The starting design is an antibody Fv directed at an acyl carrier protein from Actinomycetes. It sits on a largely helical patch, with the three VH loops making most of the contacts. Every structure and binding effect described here, however believable, is computed rather than measured.

Target: MSVPVRPQHEAHLEVTVSIPDIDVPLRDDIRAVVADILEIDAADIGWTTGFRGEHGADSLTAIEILSALERRFGITIDQDLLSTMTDLSNTYAVIVEAVGKR

Starting design: VH: QVQLVQSGAEVKKPGSSVKVSCKASGGSVRILEMSWVRQAPGQGLEWMGGIDLVFDSANYAQKFQGRVTITADESTSTAYMELSSLRSEDTAVYYCARVFVGLDPDTGHRSARIDIWGQGTTVTVSS VL: QSALTQPASVSASPGQSITISCTGTSSDIGGYNFVSWYQQHPGKAPKLLIFDVSKRPSGVSHRFSGSKSGNTASLTISGLQAEDEADYYCSSRDTSKRYVFGTGTKVTVL

Modelled complex:
């Protein structure tokens, strides 16, 4: 799970991208929107850390994030996806798909 | 419209537990939050706790902390409330209710309210 | 968690207006706008009348209106009718999804 496994992986902070091609500007836009709603520093949002467990999100916060992302990217997101939009990685996947259909 | 149908009446002895079910049916909008409210005979409404169905997390009124457990099974669209160590003063009608959560379309402000109620489940605790 | 304070009963004649108070603290009514009012007829589940302090759901009569000032919310029923005879409860919710109900008010139509 973790890390990086790890940590790993805390001693090796340079991320070697072995994951699929991520649109880094898009990810960072999403992260900034989420950070604004959660009222935290964007740097505190890890790729897979849970919005609730790490940052205190609840269903109303999830709706706020969904609505803010819809406005930022000019898209519509099905509320059935709220339970999947619980960390940055899952949220990114939802946004990539919705933007692609625009 | 969403409908909430609760399990049938229960008669229980002091010291036992009761588990009330609440099945949601109808409607096309996913339920995001549920609440449990009870009402003793001739008394007012008393909030017991609820569950956030986005994050599967429950919260409880302090009075019931340690005796109440609220869960949900999304595959069956059913929420549950279990109250343990029953006493005679737990005799009441127990309601499940949907909580609407969302944003006001005119102002963008947060909106939340209990808006749909189950029919109630009478639990009688007697020796 | 203390119940919100409401008068135990209010009576008025048909056609009159009544106002039911609901007093809490800065931790509930005073701190949040998730304030609702419910009507309950004997043997029935409660019915939502007012949410977010002053908003009416579709299908609820314009005779019902809500407001708040400081730590006190108010429900006004104008043009009182026989079917308004019921128990009325306020509620407040905070951002931690905790609810508190009022003590309830029995409205009698004379």
């Amino acid at each position: 799970m973790s890390v990086p496994v790890r940590p790993q992986h805390e001693a090796h902070l340079e991320v070697t991208v072995s994951i699929p091609d991520i649109d880094v500007p898009l990810r960072d836009d999403i992260r900034a929107v989420v950070a604004d709603i959660l009222e935290i520093d964007a740097a505190d949002i890890g790729w897979t850390t849970g919005f609730r467990g790490e940052h205190g999100a609840d269903s109303l916060t999830a709706i706020e994030i969904l609505s803010a992302l819809e406005r930022r990217f000019g898209i519509t997101i099905d509320q059935d996806l709220l339970s999947t939009m619980t960390d940055l990685s899952n949220t990114y996947a939802v946004i990539v798909e919705a933007v692609g259909k625009r | 419209q969403v409908q909430l149908v609760q399990s049938g009446a229960e008669v229980k002895k002091p010291g036992s537990s009761v588990k009330v079910s609440c099945k949601a049916s109808g409607g096309s909008v996913r339920i995001l939050e549920m609440s449990w409210v009870r009402q003793a005979p001739g008394q007012g409404l008393e909030w017991m706790g609820g569950i956030d169905l986005v994050f599967d997390s429950a919260n409880y009124a302090q009075k019931f902390q340690g005796r109440v457990t609220i869960t949900a099974d999304e595959s069956t669209s059913t929420a549950y409330m279990e109250l343990s160590s029953l006493r005679s003063e737990d005799t009441a009608v127990y309601y499940c209710a949907r909580v609407f959560v969302g944003l006001d379309p005119d102002t963008g402000h947060r909106s939340a309210r209990i808006d749909i109620w189950g029919q109630g489940t009478t639990v009688t605790v007697s020796s | 968690q203390s119940a919100l304070t409401q008068p135990a009963s209010v009576s008025a004649s048909p056609g009159q207006s009544i106002t039911i108070s609901c007093t809490g603290t800065s931790s509930d009514i005073g701190g949040y706008n998730f304030v609702s009012w419910y009507q309950q007829h004997p043997g029935k589940a409660p019915k939502l009348l007012i949410f977010d302090v002053s908003k009416r759901p579709s299908g609820v009569s314009h005779r019902f209106s809500g407001s708040k000032s400081g730590n006190t919310a108010s429900l006004t029923i104008s043009g009182l009718q026989a079917e308004d005879e019921a128990d009325y409860y306020c509620s407040s919710r905070d951002t931690s999804k905790r609810y508190v109900f009022g003590t309830g008010t029995k409205v009698t139509v004379l």

Residues are numbered sequentially along each chain, and those without a VH or VL label belong to the target. CDR-H2 lies against R52, S59 and their neighbours, CDR-H1 against I63 and L82, and CDR-H3 across L60, I63 and E64, while VL K97 reaches D58. This design is the initial baseline, and any mutant that improves on the baseline replaces it.

## Mutant 1

Problem: VH G102, in CDR-H3, only grazes L60 and I63. What does G102->Q do?

Solution: The substitution is predicted to be deleterious, and no reliable pose emerges. The loop may need glycine's flexibility or small size.

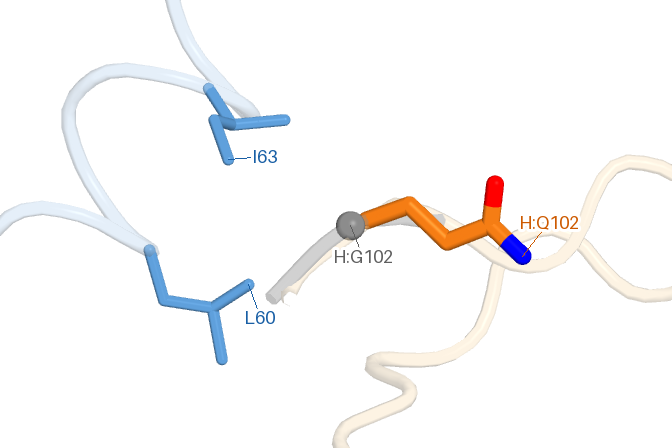
VH G102->Q beside L60 and I63, with the old side chain gray, the new one orange and target residues blue. The close-ups each come from a single predicted structure, whose polar contacts are dashed; only those that persist from model to model count as bonds in the text.

## Mutant 2

Problem: VH R110, also in CDR-H3, rests against L60 and E64. How does R110->W fare?

Solution: Predicted affinity is far lower, and the binding mode is uncertain. Arginine's flexible stem and positive tip plausibly suit a leucine beside a glutamate better than a rigid, neutral ring does.

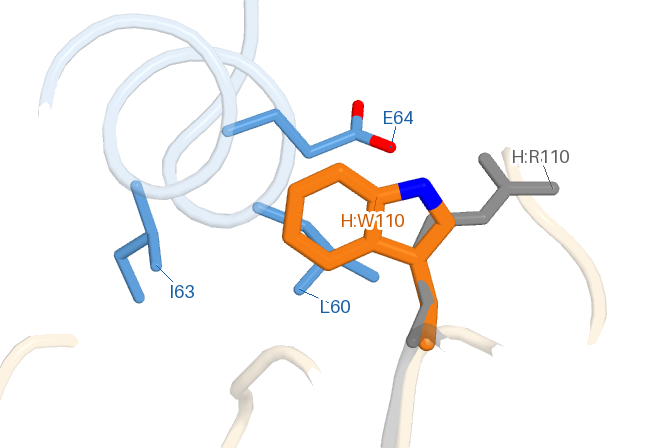
VH R110->W, overlaid on the baseline pose, near L60, I63 and E64.

## Mutant 3

Problem: VH V29 in CDR-H1 makes no steady target contact, and VL R93 in CDR-L3 brushes L60. What follows from VH V29->S with VL R93->I?

Solution: The pair is predicted to be beneficial and enters the baseline. Neither new residue holds a target contact, but VL K97 gains a salt bridge to D58. The effect may be indirect and cannot be assigned to either substitution.

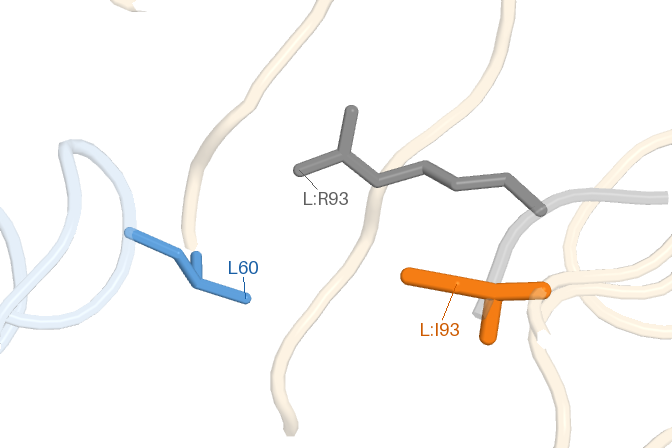
VL R93->I near L60.

## Mutant 4

Problem: VH A112, in CDR-H3, has no persistent contact with the target. What happens with A112->L?

Solution: It is predicted to stabilize the complex and is carried forward. The leucine meets L60, while VH V101 gains contact with S59 and VH L103 with I63. Better nonpolar packing apparently outweighs the loss of a salt bridge between VH R110 and E64.

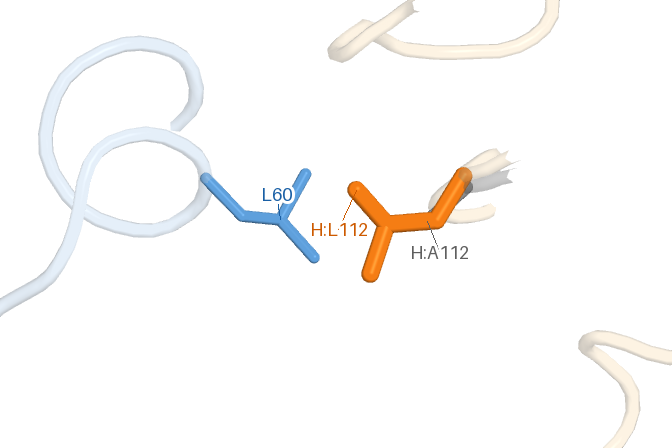
VH A112->L beside L60.

## Mutant 5

Problem: In CDR-H2, VH L53 skims S83, while VH V54 lies against S59 and L82 and hydrogen-bonds to S83 through its backbone. What do L53->H and V54->Y do together?

Solution: They are predicted to destabilize the complex severely, leaving no dependable pose. Tyrosine may crowd valine's site, though histidine could also be responsible.

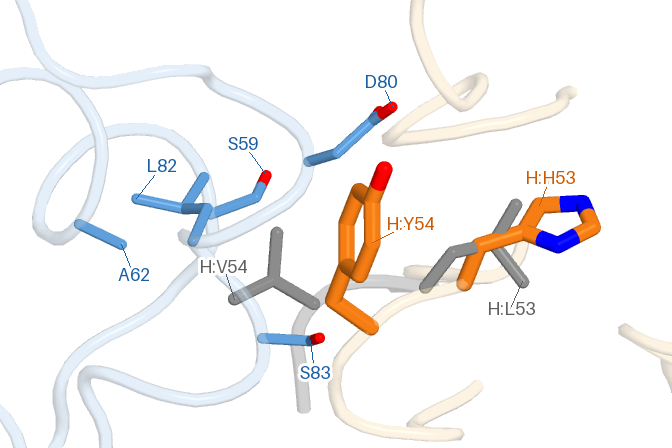
VH L53->H and V54->Y near S59, A62, D80, L82 and S83.

## Mutant 6

Problem: VH V54 contacts S59, L82 and S83, and VL F34 in CDR-L1 lightly touches L60. How does VH V54->E with VL F34->K compare?

Solution: Predicted affinity is much lower, and the Fv cannot be placed with confidence. Both substitutions put charge near a target leucine, so either could carry a cost for shedding water.

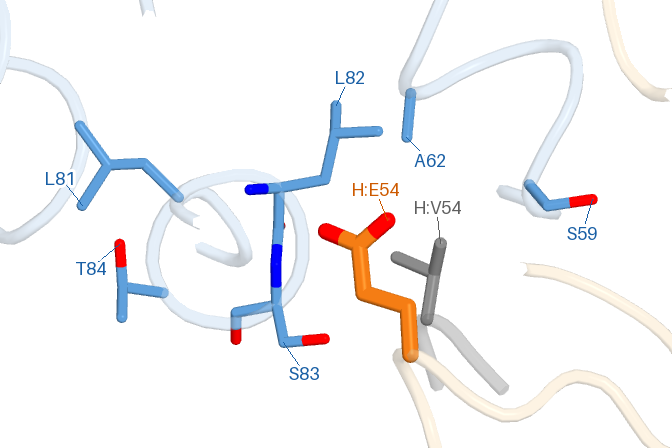
VH V54->E, overlaid on the baseline pose, near S59, L82 and S83.

## Mutant 7

Problem: VH L112 sits against L60. What is the effect of L112->F?

Solution: This mutant is predicted to be strongly deleterious. Phenylalanine, like the original alanine, makes no steady target contact. Shape seems to matter: alanine is probably too short and the flat ring a poor fit.

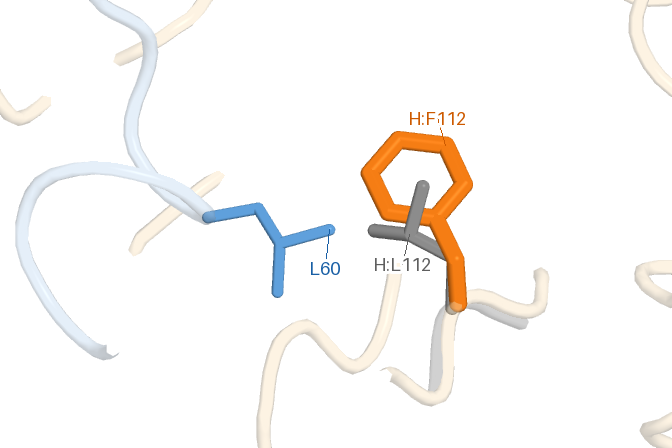
VH L112->F beside L60.

## Mutant 8

Problem: VH D52, in CDR-H2, nestles against S59 and hydrogen-bonds to both its side chain and its backbone. What does D52->N change?

Solution: Predicted affinity is sharply lower, with no trustworthy pose. Asparagine is nearly the same size but loses the charge and swaps an acceptor for a donor. The carboxylate is therefore likely to be what S59 and nearby R52 favor.

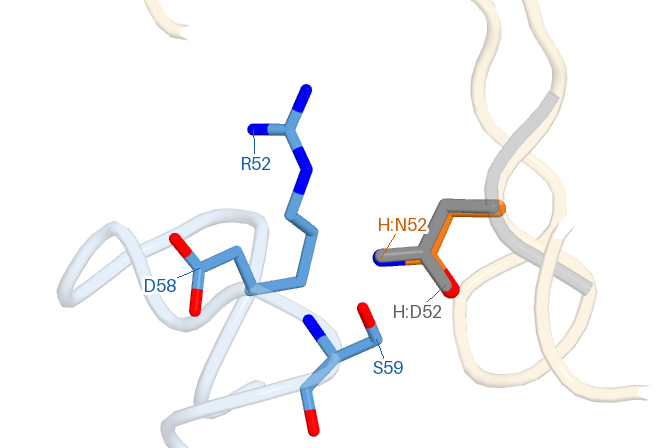
VH D52->N near R52, D58 and S59.

## Mutant 9

Problem: VH L103, in CDR-H3, covers I63 and E64. How does L103->H fare?

Solution: It is predicted to destabilize the complex. Histidine keeps E64 and hydrogen-bonds to S67, but loses I63. VH P105 also meets S67, and salt bridges join VH D106 to R71 and VH R110 to E64. These additions apparently fail to repay the lost hydrophobic contact.

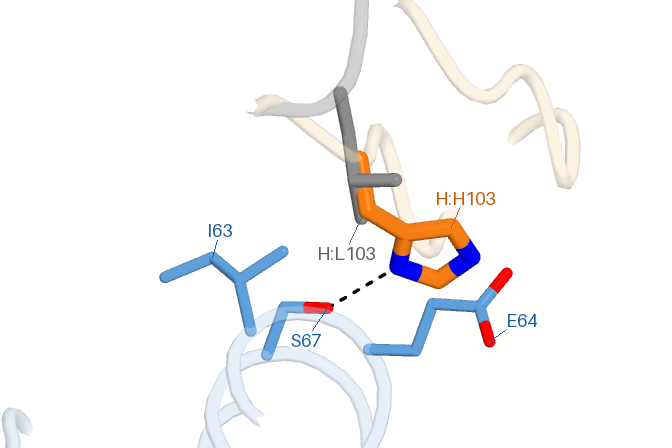
VH L103->H near I63, E64 and S67.

## Mutant 10

Problem: VH D52 hydrogen-bonds to S59, and VH F55 in the same loop lies among R52, A57, D58, A62 and T86. What if they trade residues, D52->F and F55->D?

Solution: The exchange is predicted to be highly deleterious, and the pose is unresolved. It removes both the carboxylate at S59 and a broadly packed ring, and their shares cannot be separated.

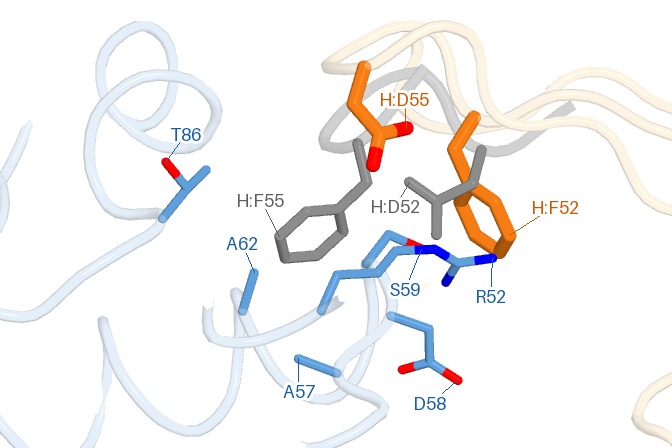
VH D52->F and F55->D, overlaid on the baseline pose, near R52, D58, S59, A62 and T86.

## Mutant 11

Problem: VL K97, in CDR-L3, forms a salt bridge with D58. What comes of K97->G?

Solution: Predicted affinity is lower. Glycine makes no lasting target contact, which suggests that the charge pair contributes, although a looser loop could also matter.

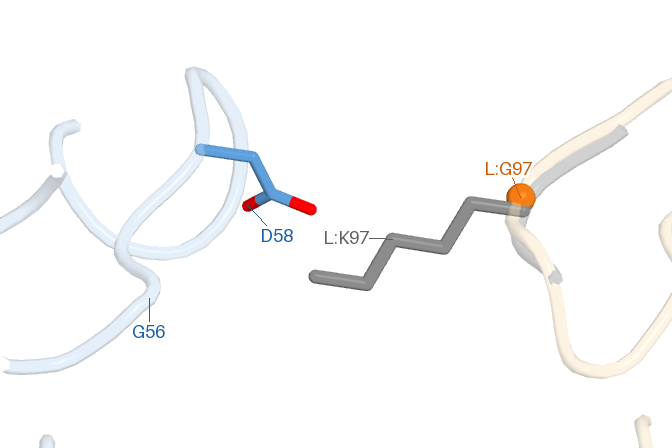
VL K97->G near G56 and D58.

## Mutant 12

Problem: VH F55 contacts R52, A57, D58, A62 and T86, and VH L112 contacts L60. What do F55->W and L112->A do together?

Solution: They are predicted to destabilize the complex greatly. Tryptophan keeps those neighbours and adds a hydrogen bond to the D58 backbone, but the pose shifts, alanine loses L60, and VH V101 loses S59 and L60. Undoing mutant 4 probably contributes, so tryptophan's own effect is unclear.

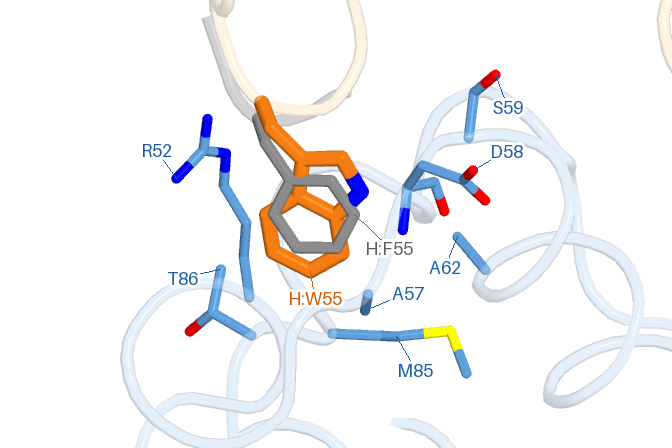
VH F55->W among R52, A57, D58, A62 and T86.

## Mutant 13

Problem: VH L103 lies over I63 and E64. What is expected of L103->N?

Solution: It is predicted to be strongly deleterious and yields no convincing pose. Asparagine resembles leucine in outline but is polar. Together with histidine's result, this suggests that I63 favors a nonpolar partner.

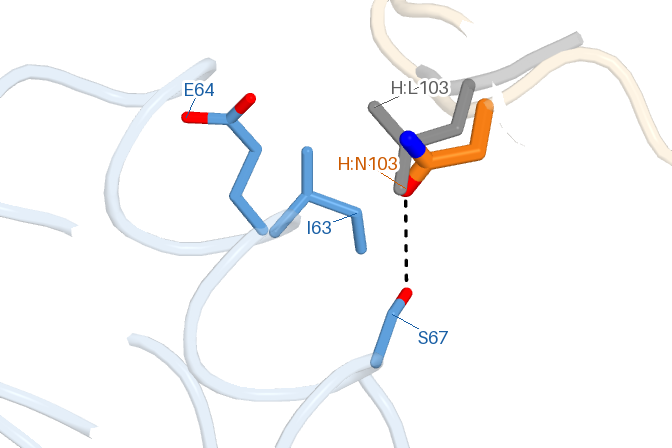
VH L103->N near I63, E64 and S67.

## Mutant 14

Problem: VH S57, in CDR-H2, touches R52 and hydrogen-bonds to it. What does S57->T do?

Solution: It is predicted to be neutral, so the baseline stands. Threonine preserves both interactions, and its extra methyl seems to add little.

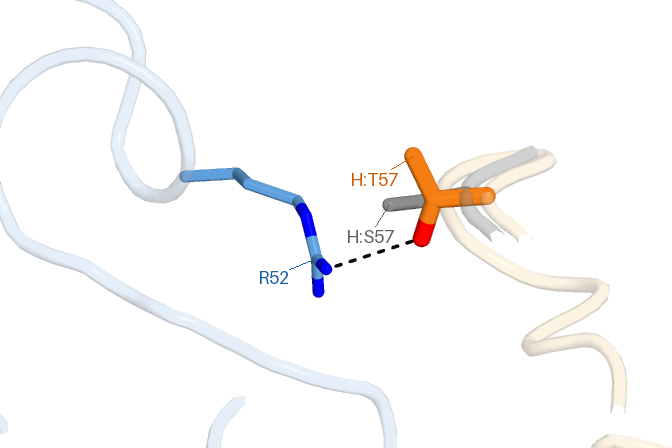
VH S57->T beside R52.

## Mutant 15

Problem: VH S57 offers its hydroxyl to R52. How does S57->A compare?

Solution: Predicted affinity is higher, and alanine joins the baseline. It still lies against R52, without the hydrogen bond. The hydroxyl of serine or threonine may cost more to take out of water than that bond returns.

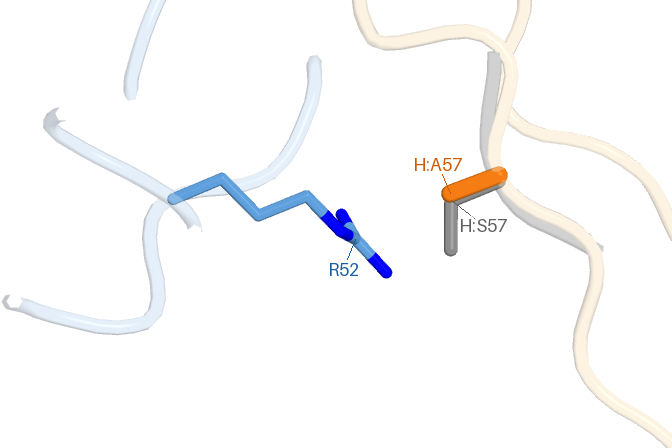
VH S57->A beside R52.

## Mutant 16

Problem: VH R110 leans on L60 and E64, and VL K97 pairs with D58. What follows from VH R110->Y with VL K97->M?

Solution: The combination is predicted to destabilize the complex severely, with no settled pose. Two positive charges disappear beside acidic target residues. Mutants 2 and 11 suggest that either loss could contribute.

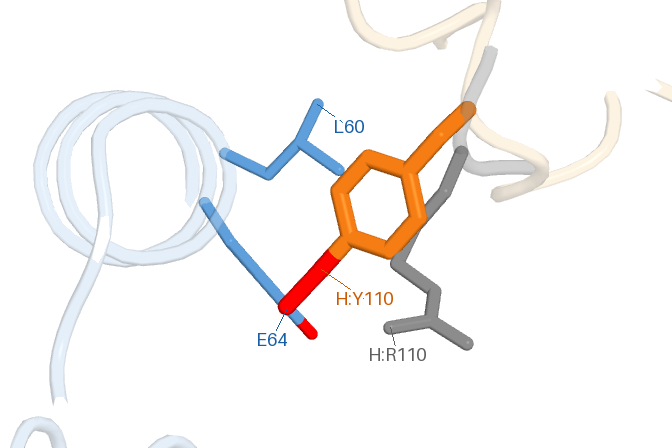
VH R110->Y near L60 and E64.

## Mutant 17

Problem: VH F55 is surrounded by R52, A57, D58, A62 and T86. What is the effect of F55->Y?

Solution: It is predicted to be neutral and is not adopted. Tyrosine keeps those contacts except T86, while VH D52 loses a hydrogen bond to S59 and VH A57 parts from R52. The retained ring may explain the tolerance, but the contacts do not show why these losses cost so little.

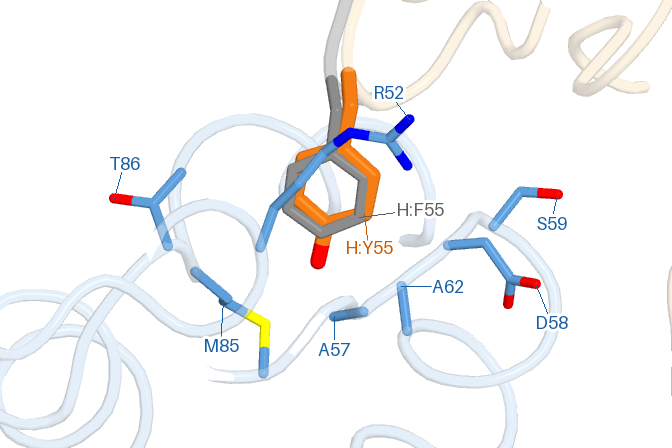
VH F55->Y among R52, A57, D58, A62 and T86.

## The resulting design

The best design is mutant 15, which carries VH V29->S, S57->A and A112->L with VL R93->I. Its predicted affinity is far higher than that of the starting design, and its interface is modelled with confidence.

Final design: VH: QVQLVQSGAEVKKPGSSVKVSCKASGGSSRILEMSWVRQAPGQGLEWMGGIDLVFDAANYAQKFQGRVTITADESTSTAYMELSSLRSEDTAVYYCARVFVGLDPDTGHRSLRIDIWGQGTTVTVSS VL: QSALTQPASVSASPGQSITISCTGTSSDIGGYNFVSWYQQHPGKAPKLLIFDVSKRPSGVSHRFSGSKSGNTASLTISGLQAEDEADYYCSSIDTSKRYVFGTGTKVTVL

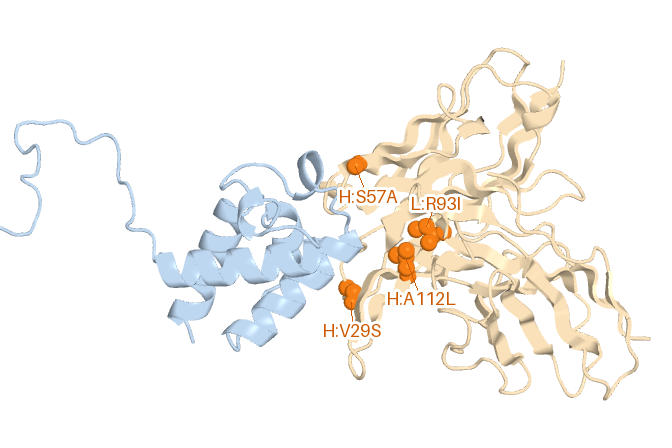
The final complex, with the target pale blue, the binder pale orange and side chains that differ from the start as orange spheres.

## What this target wants

In CDR-H2, the predictions favor aspartate at VH 52, which hydrogen-bonds to S59 and, in the final model, forms a salt bridge with R52. They favor phenylalanine or tyrosine at VH 55 and alanine at VH 57. VH V54 and VH L32 cover L82, and VH R30 hydrogen-bonds to S83, though none of these three is tested alone.

Along the helix bearing L60 and I63, the predictions favor aliphatic side chains, with VH V101 retained and leucines at VH 103 and 112, next to glycine at VH 102. Positive residues suit the acidic flanks, with VH R110 near E64 and VL K97 paired with D58.

The predictions disfavor neutralizing VH D52, removing either positive residue, making VH 103 polar, and placing aromatic rings at VH 110 or 112. Extra hydrogen bonds and salt bridges do not appear to make up for lost nonpolar packing.